The surface that the binder covered had two parts: a largely hydrophobic helical patch and, beside it, loops rich in arginine. It belonged to a glutathione S-transferase from Rhodobacterales, with this sequence: MITLYHSPRSRSTSVLSLLRLMGKETEVKVQTIQVKRRGGLGDSDPRNPHPEGKVPVLEVDGRMIRERAAIMLWLTDHFDSALGRGISSPVRGDYLSWLFYYGNVMEPLMYLSFLEVTDNPMVNEWCRDNAAMYAALEVALSGHDFLVDDQISAADILVASPFTWIPDMVPDSEPIRNWLSRCEAAQDMAWLAEVENAGLRELGLADEQESA

The binder was a 93-residue miniprotein, and it started out like this: SSAALERELEELLAEVERKLVRLGFSKEDAREFVKRMRKMVEEELTPKVLKEVKKEVEAFLLEAFIYDGGGAHANLLSGVERAAKKAIARASN

The two are predicted to dock like this:
């Protein structure tokens, strides 16, 4: 009844990682699909129910949930997972704040930085800058091992994910690097690699990667 | 003028080099790719060609940044070359 629409090597990979850490990877159907990319890995897929042709999207009893943070929040609440912080948790507000910080501030800042337009003062009003982002991470990590408390949550999986895509983003900060190592150690990277490679083979895209 | 166009081309190539490094390429590999790209664009260099190449190449690199983080390096370089060639063909008189 619950289906995750997933494309290999995309934003939806972090949702797969969450499912594995929750021990729920067999209770959610994973439908592997293509997405249209200028980079050459795939085309639009008629099976994708996302109105904009994106991933991830979660289908629950015919209803679509989009946005990684919303999907992760829904999953951790639905399964009452230790990877989430429920309504009764004293740190629920912190959990929600980090989940929404990613989409409202962090990802826009990444795009604007890549576009090399961060000199515009409106960027600072919207997102501040990388120094402010790193400072916010360091403040959280000065009090506990993970962003919300001493235990990993979906907030860590979401917020840590762009650091794996973008080597330049990793700062000269021991607390942040140690946190990234803790996040990596907590995830089942061997399983993720296997599922990703199987997805590429299913879509007929593995030859470009394996023959390199 | 030719000097102004060459200056704009150098700016684009420098941007491409920086962004390839940000996506995980070595400085040496990025520099070698930019040499090939320069050669390809210089043969057809006009203001229209440069404008179209810049548009297509920047969009391609941004998409790679969003989705792959450089995970498909071989496809990334050939993709940038295809984007530039398509832009040149579209813009050539």
């Amino acid at each position: 009844m619950i289906t995750l629409y997933h494309s290999p090597r995309s934003r939806s990979t972090s949702v797969l990682s969450l499912l594995r850490l929750m021990g729920k990877e067999t209770e959610v159907k994973v439908q592997t699909i293509q997405v249209k990319r200028r980079g050459g890995l795939g085309d639009s897929d008629p099976r994708n129910p996302h109105p904009e042709g994106k991933v991830p999207v979660l289908e629950v009893d015919g209803r679509m949930i989009r946005e990684r943070a919303a999907i992760m929040l829904w999953l951790t609440d639905h399964f009452d997972s230790a990877l989430g912080r429920g309504i009764s948790s004293p740190v629920r507000g912190d959990y929600l704040s980090w989940l929404f910080y990613y989409g409202n501030v962090m990802e826009p800042l990444m795009y604007l930085s890549f576009l090399e337009v961060t000199d515009n003062p409106m960027v600072n009003e919207w997102c501040r800058d990388n120094a402010a982002m790193y400072a916010a991470l360091e403040v959280a990590l000065s009090g506990h091992d993970f962003l919300v408390d001493d235990q990993i949550s979906a907030a860590d999986i979401l917020v840590a994910s762009p650091f794996t895509w973008i080597p330049d983003m990793v700062p000269d900060s021991e607390p942040i690097r140690n946190w990234l190592s803790r996040c990596e150690a907590a995830q089942d990277m061997a399983w993720l690699a296997e599922v990703e490679n199987a997805g590429l083979r299913e879509l007929g895209l593995a030859d470009e990667q394996e023959s390199a | 003028s030719s000097a102004a166009l060459e200056r704009e081309l150098e700016e684009l190539l420098a941007e491409v080099e920086r962004k390839l490094v940000r996506l995980g390429f070595s400085k040496e590999d990025a520099r070698e790719f930019v040499k090939r790209m320069r050669k390809m664009v210089e043969e057809e260099l006009t203001p229209k060609v440069l404008k179209e190449v810049k548009k297509e190449v920047e969009a391609f690199l941004l998409e790679a940044f969003i989705y792959d983080g450089g995970g498909a390096h071989a496809n990334l370089l050939s993709g940038v070359e295809r984007a530039a060639k398509k832009a040149i063909a579209r813009a050539s008189n």

Its first and third helices met around the target's F114, and the third also reached the target's R11, R37 and R38. All the structures were models, and computation rather than experiment decided whether a substitution helped binding, hurt it or left it alone.

Round one tried R22M+L62F, and predicted binding was stronger. In helix 1, the binder's R22 had hydrogen-bonded to target S113 and formed a salt bridge with D168; methionine kept only the packing against F114. In helix 3, F62 retained leucine's contacts with target F114 and L115 and added Y111. Hydrophobic packing may have outweighed the lost polar bonds. Both substitutions were carried forward.

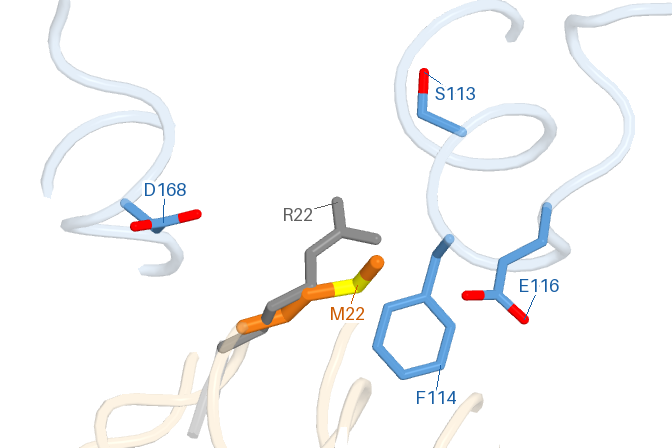
R22M is shown with the old side chain in gray, the new one in orange, and target S113, F114, E116 and D168 in blue. The close-ups each come from a single predicted structure, whose polar contacts are dashed; some don't hold up in repeat predictions, and the text doesn't count them.

Next came L61F+F62M, with a strongly negative predicted effect. The binder's L61 had rested against target F114, and F62 against Y111, F114 and L115. The variant could not be placed reliably on the target, so there were no new contacts to explain the loss.

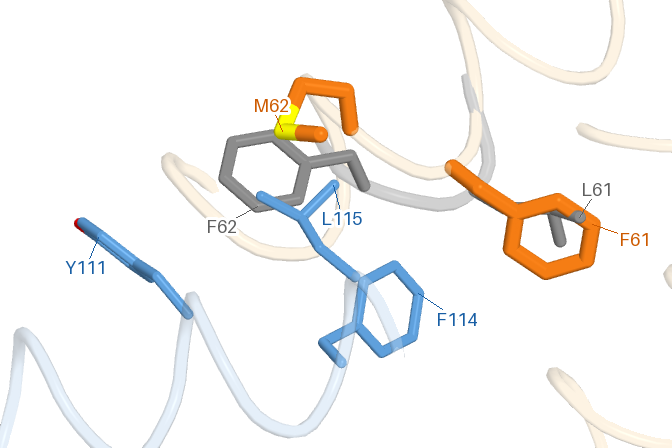
L61F+F62M appears beside target Y111, F114 and L115.

With F65W+R82M, in round three, predicted affinity was far lower. The binder's F65 had sat among target M110, Y111, F114 and I166, while R82, in helix 4, only grazed G39. No dependable model of the complex emerged. Tryptophan may have been too bulky, but its effect could not be separated from that of R82M.

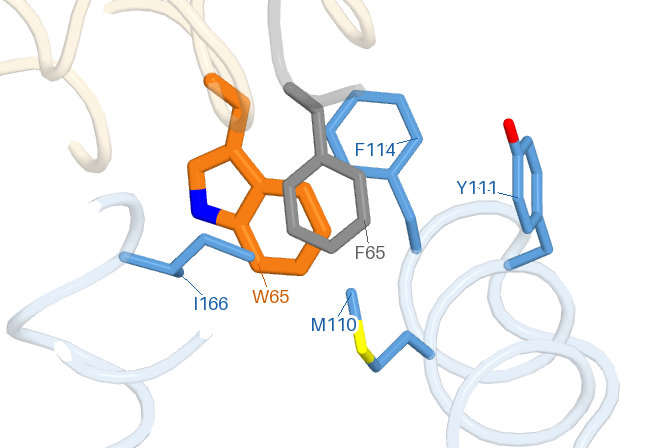
F65W is shown among target M110, Y111, F114 and I166.

At the same positions, F65H+R82Q made predicted binding much weaker. Again the binder's placement was uncertain. Histidine is smaller and more polar than phenylalanine, and plausibly a poor match for those hydrophobic neighbors.

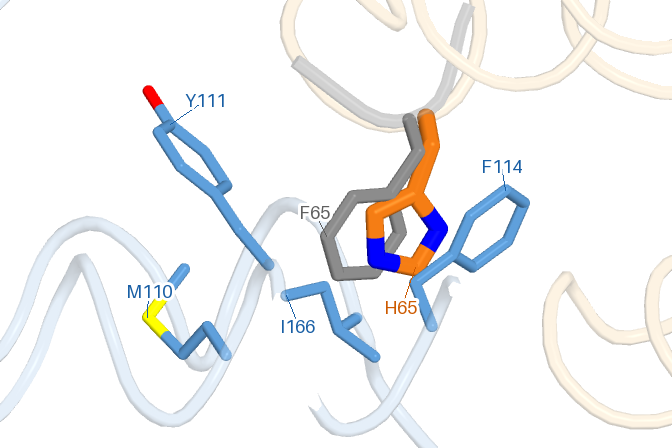
F65H, laid onto the earlier design's pose, is shown with target M110, Y111, F114 and I166.

Round five brought F60V+A72N, and the predicted effect was positive. The binder's F60 had only brushed target R38 and G39, whereas valine packed against R38. Loop position 72 had no steady contact before or after. Elsewhere, the backbones of binder F65 and Y67 gained hydrogen bonds to target R11, and binder G69 gained one to target R9. Perhaps the smaller side chain let helix 3 settle more closely. This became the best design so far.

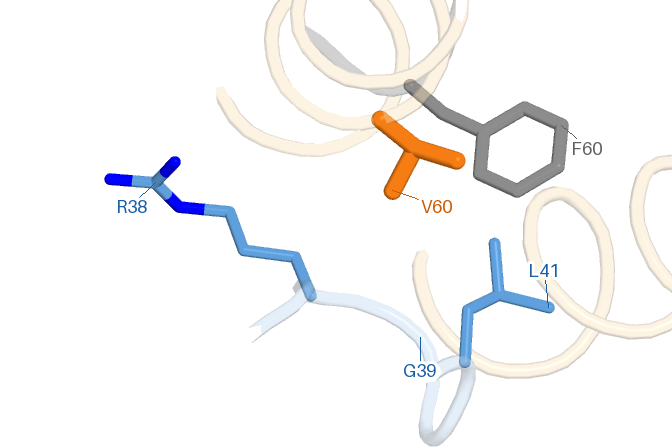
F60V appears with target R38, G39 and L41.

On that background, M22F+L61I gave far lower predicted affinity. The binder's F22 touched target I166 as well as F114, and I61 packed against F114 more fully than leucine had. But binder L23, V60 and F62 lost their packing with target F114, R38 and L115, respectively. The local gains seemed to come at the expense of the overall fit.

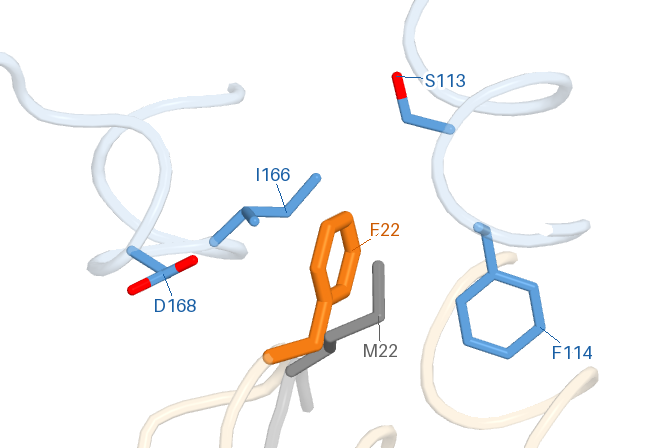
M22F is shown near target S113, F114, I166 and D168.

Round seven changed the loop after helix 3 with D68I+G69R, and predicted binding was weaker. The binder's D68 had formed a salt bridge with target R37 and a backbone hydrogen bond to R11; isoleucine made neither. Binder R69 reached target T164 and W165 but gave up glycine's backbone bond to R9. Binder F65 and Y67 also lost their bonds to target R11, suggesting that the whole segment had shifted.

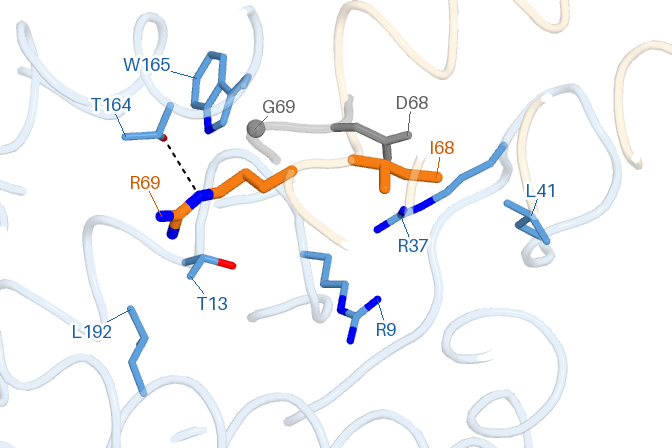
D68I+G69R is shown with target R9, R37, T164 and W165, the old binder laid onto the new pose.

E63S+A74P, in round eight, left predicted affinity about the same. Serine kept glutamate's packing and hydrogen bond with target R38 but lost the salt bridge. Proline lay against target L200, A206 and D207, where alanine had only skimmed D207, and binder N72 and H73 gained hydrogen bonds to target R9 and L41. Gains and losses may have cancelled, and the pair was not kept.

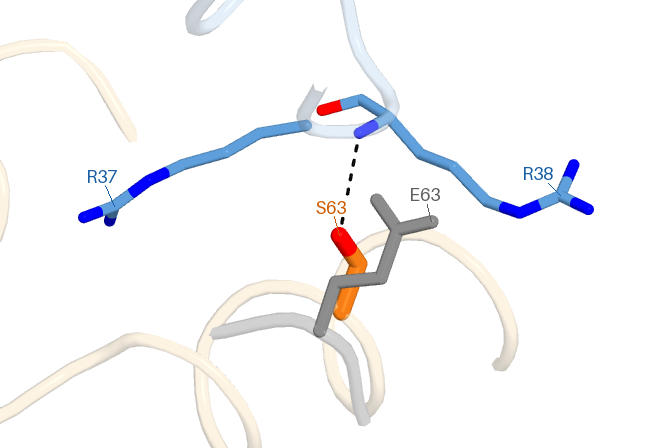
E63S appears next to target R37 and R38.

For F65M+G69M, the predicted effect was large and negative. Methionine at 65 lost the contact with target M110 and the backbone bond to R11, while methionine at 69 lost the backbone bond to R9. Salt bridges to target R37 and R38 went too. Both parts of the interface suffered, and either substitution could have been responsible.

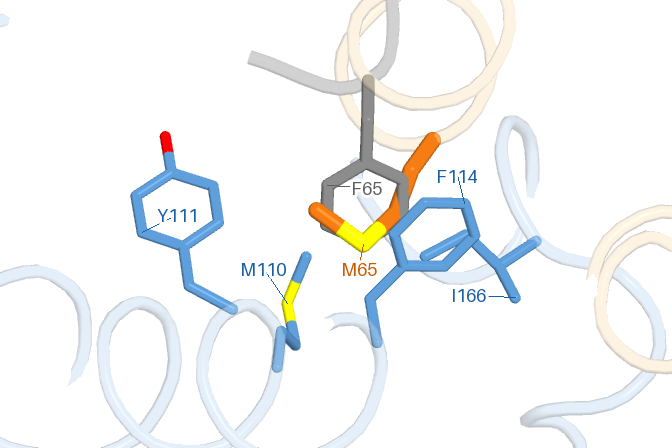
F65M is drawn with target M110, Y111, F114 and I166.

Round ten tested I66E+Y67H, and predicted affinity was lower. At the end of helix 3, glutamate replaced isoleucine's packing against target Y111 with a hydrogen bond. Histidine still touched target R37 but lost tyrosine's contact with K54 and its backbone pairing with R11. Neighboring backbone bonds also disappeared, and the new hydrogen bond apparently could not compensate.

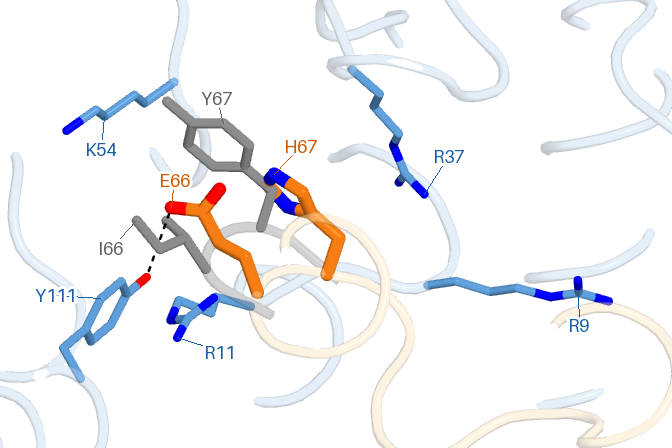
I66E+Y67H is shown with target R9, R11, R37, K54 and Y111.

Back in helix 1, M22R+L23M led to much weaker predicted binding. Both binder residues had packed against target F114. Now the arginine contacted target S113 and D168 instead, and the methionine made only glancing contact with F114 and P167. Uncovering that aromatic ring was a likely cost, along with backbone bonds lost at target R11.

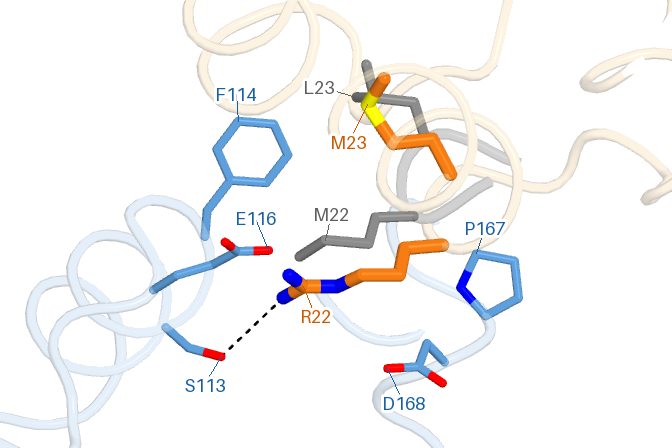
M22R+L23M appears beside target S113, F114, P167 and D168.

In round twelve, K19E+R82S had a sharply negative predicted effect. The binder's K19 had lain against target F114 and hydrogen-bonded to its backbone, and binder R82 had bonded to the backbone of target G39. Glutamate cannot donate lysine's hydrogen bond, and serine lacks arginine's reach, though without a trustworthy model of the variant these reasons remained guesses.

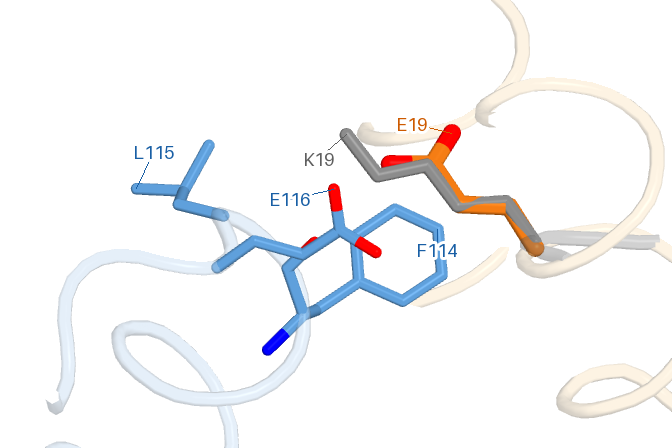
K19E, laid onto the earlier design's pose, is shown with target F114, L115 and E116.

Then came K19L+D68E, for which predicted affinity was much lower. Leucine lost lysine's hold on target F114 and found no steady partner. Glutamate lay against target W165, without aspartate's bonds to R37 and R11. Keeping the negative charge was therefore not enough, in this pair, to keep the salt bridge.

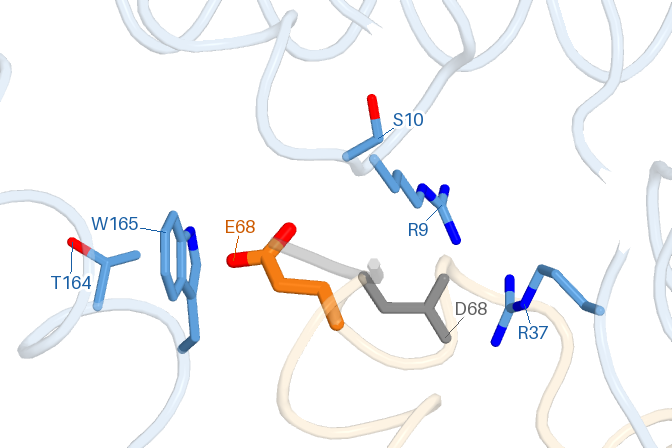
D68E is drawn near target R9, R37, T164 and W165.

Round fourteen paired M22N+R82H, and predicted binding was far weaker. The binder's M22 had covered target F114, and its R82 had reached the backbone of target G39. Shorter polar replacements might have served neither role, but the complex was too uncertain to tell.

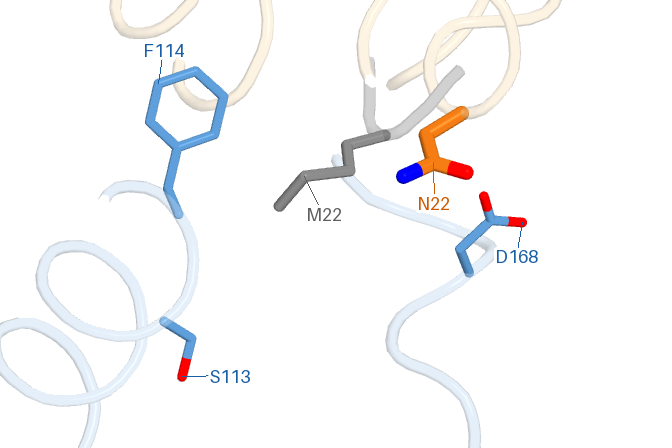
M22N is shown with target S113, F114 and D168.

With M22S+H73V, the predicted effect was heavily negative. No reliable binding arrangement was found. Because binder H73 had lacked a steady contact, suspicion fell on losing methionine's packing against target F114, although valine could also have reshaped the loop.

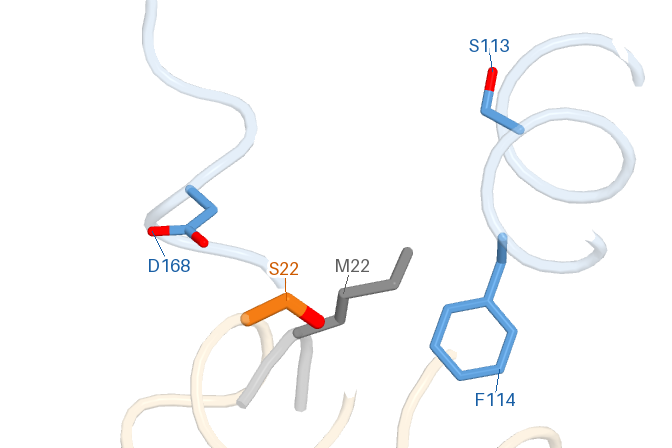
M22S appears alongside target S113, F114 and D168.

Round sixteen tried G69A+A74P, and predicted affinity was higher. Alanine kept glycine's backbone bond to target R9 and added packing against W165. Proline settled against target L200 and D207, improving on alanine's light touch. As in round eight, binder N72 and H73 gained hydrogen bonds to target R9 and L41, hinting that proline organized the loop. Neither substitution was tested alone, so they shared the credit, and both were kept.

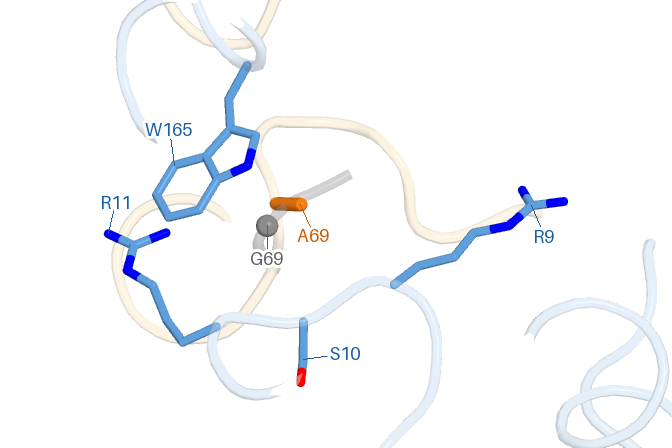
G69A is shown with target R9, S10, R11 and W165.

That made R22M+F60V+L62F+G69A+A72N+A74P the best design overall, with a confidently modelled interface and far stronger predicted binding than the starting design. Its sequence was: SSAALERELEELLAEVERKLVMLGFSKEDAREFVKRMRKMVEEELTPKVLKEVKKEVEAVLFEAFIYDAGGNHPNLLSGVERAAKKAIARASN

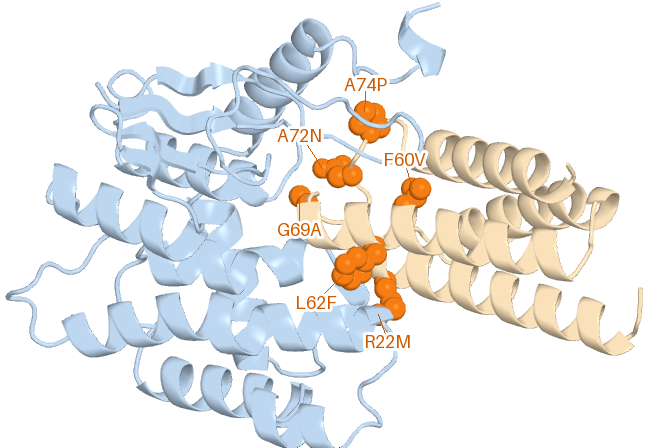
The whole final complex is shown with the target in pale blue, the binder in pale orange, and side chains that differ from the start as orange spheres.

So what did this target want? Since substitutions always came in pairs, the answers for individual positions were inferences. Around target F114 and Y111, the predictions favored closely fitted hydrophobic side chains on the binder: methionine at 22, leucine at 23, phenylalanine at 62 and 65, and isoleucine at 66, with lysine at 19 alongside. Facing target R37 and R38, they favored a compact valine at 60, tyrosine at 67 and aspartate at 68. Glutamate at 63 supplied salt bridges, though serine seemed tolerable. In the binder's loop, they favored a small alanine at 69 together with proline at 74. Beyond it, they favored arginine at 82, which ended up bonded to target G39 and E208.

The predictions went against pairs that put polar or aromatic residues at binder position 22, put long side chains at 69, or replaced the binder's K19, L61, F65, D68 or R82. They also consistently favored keeping the binder's backbone hydrogen-bonded to target R9 and R11, even over variants that offered new side-chain contacts.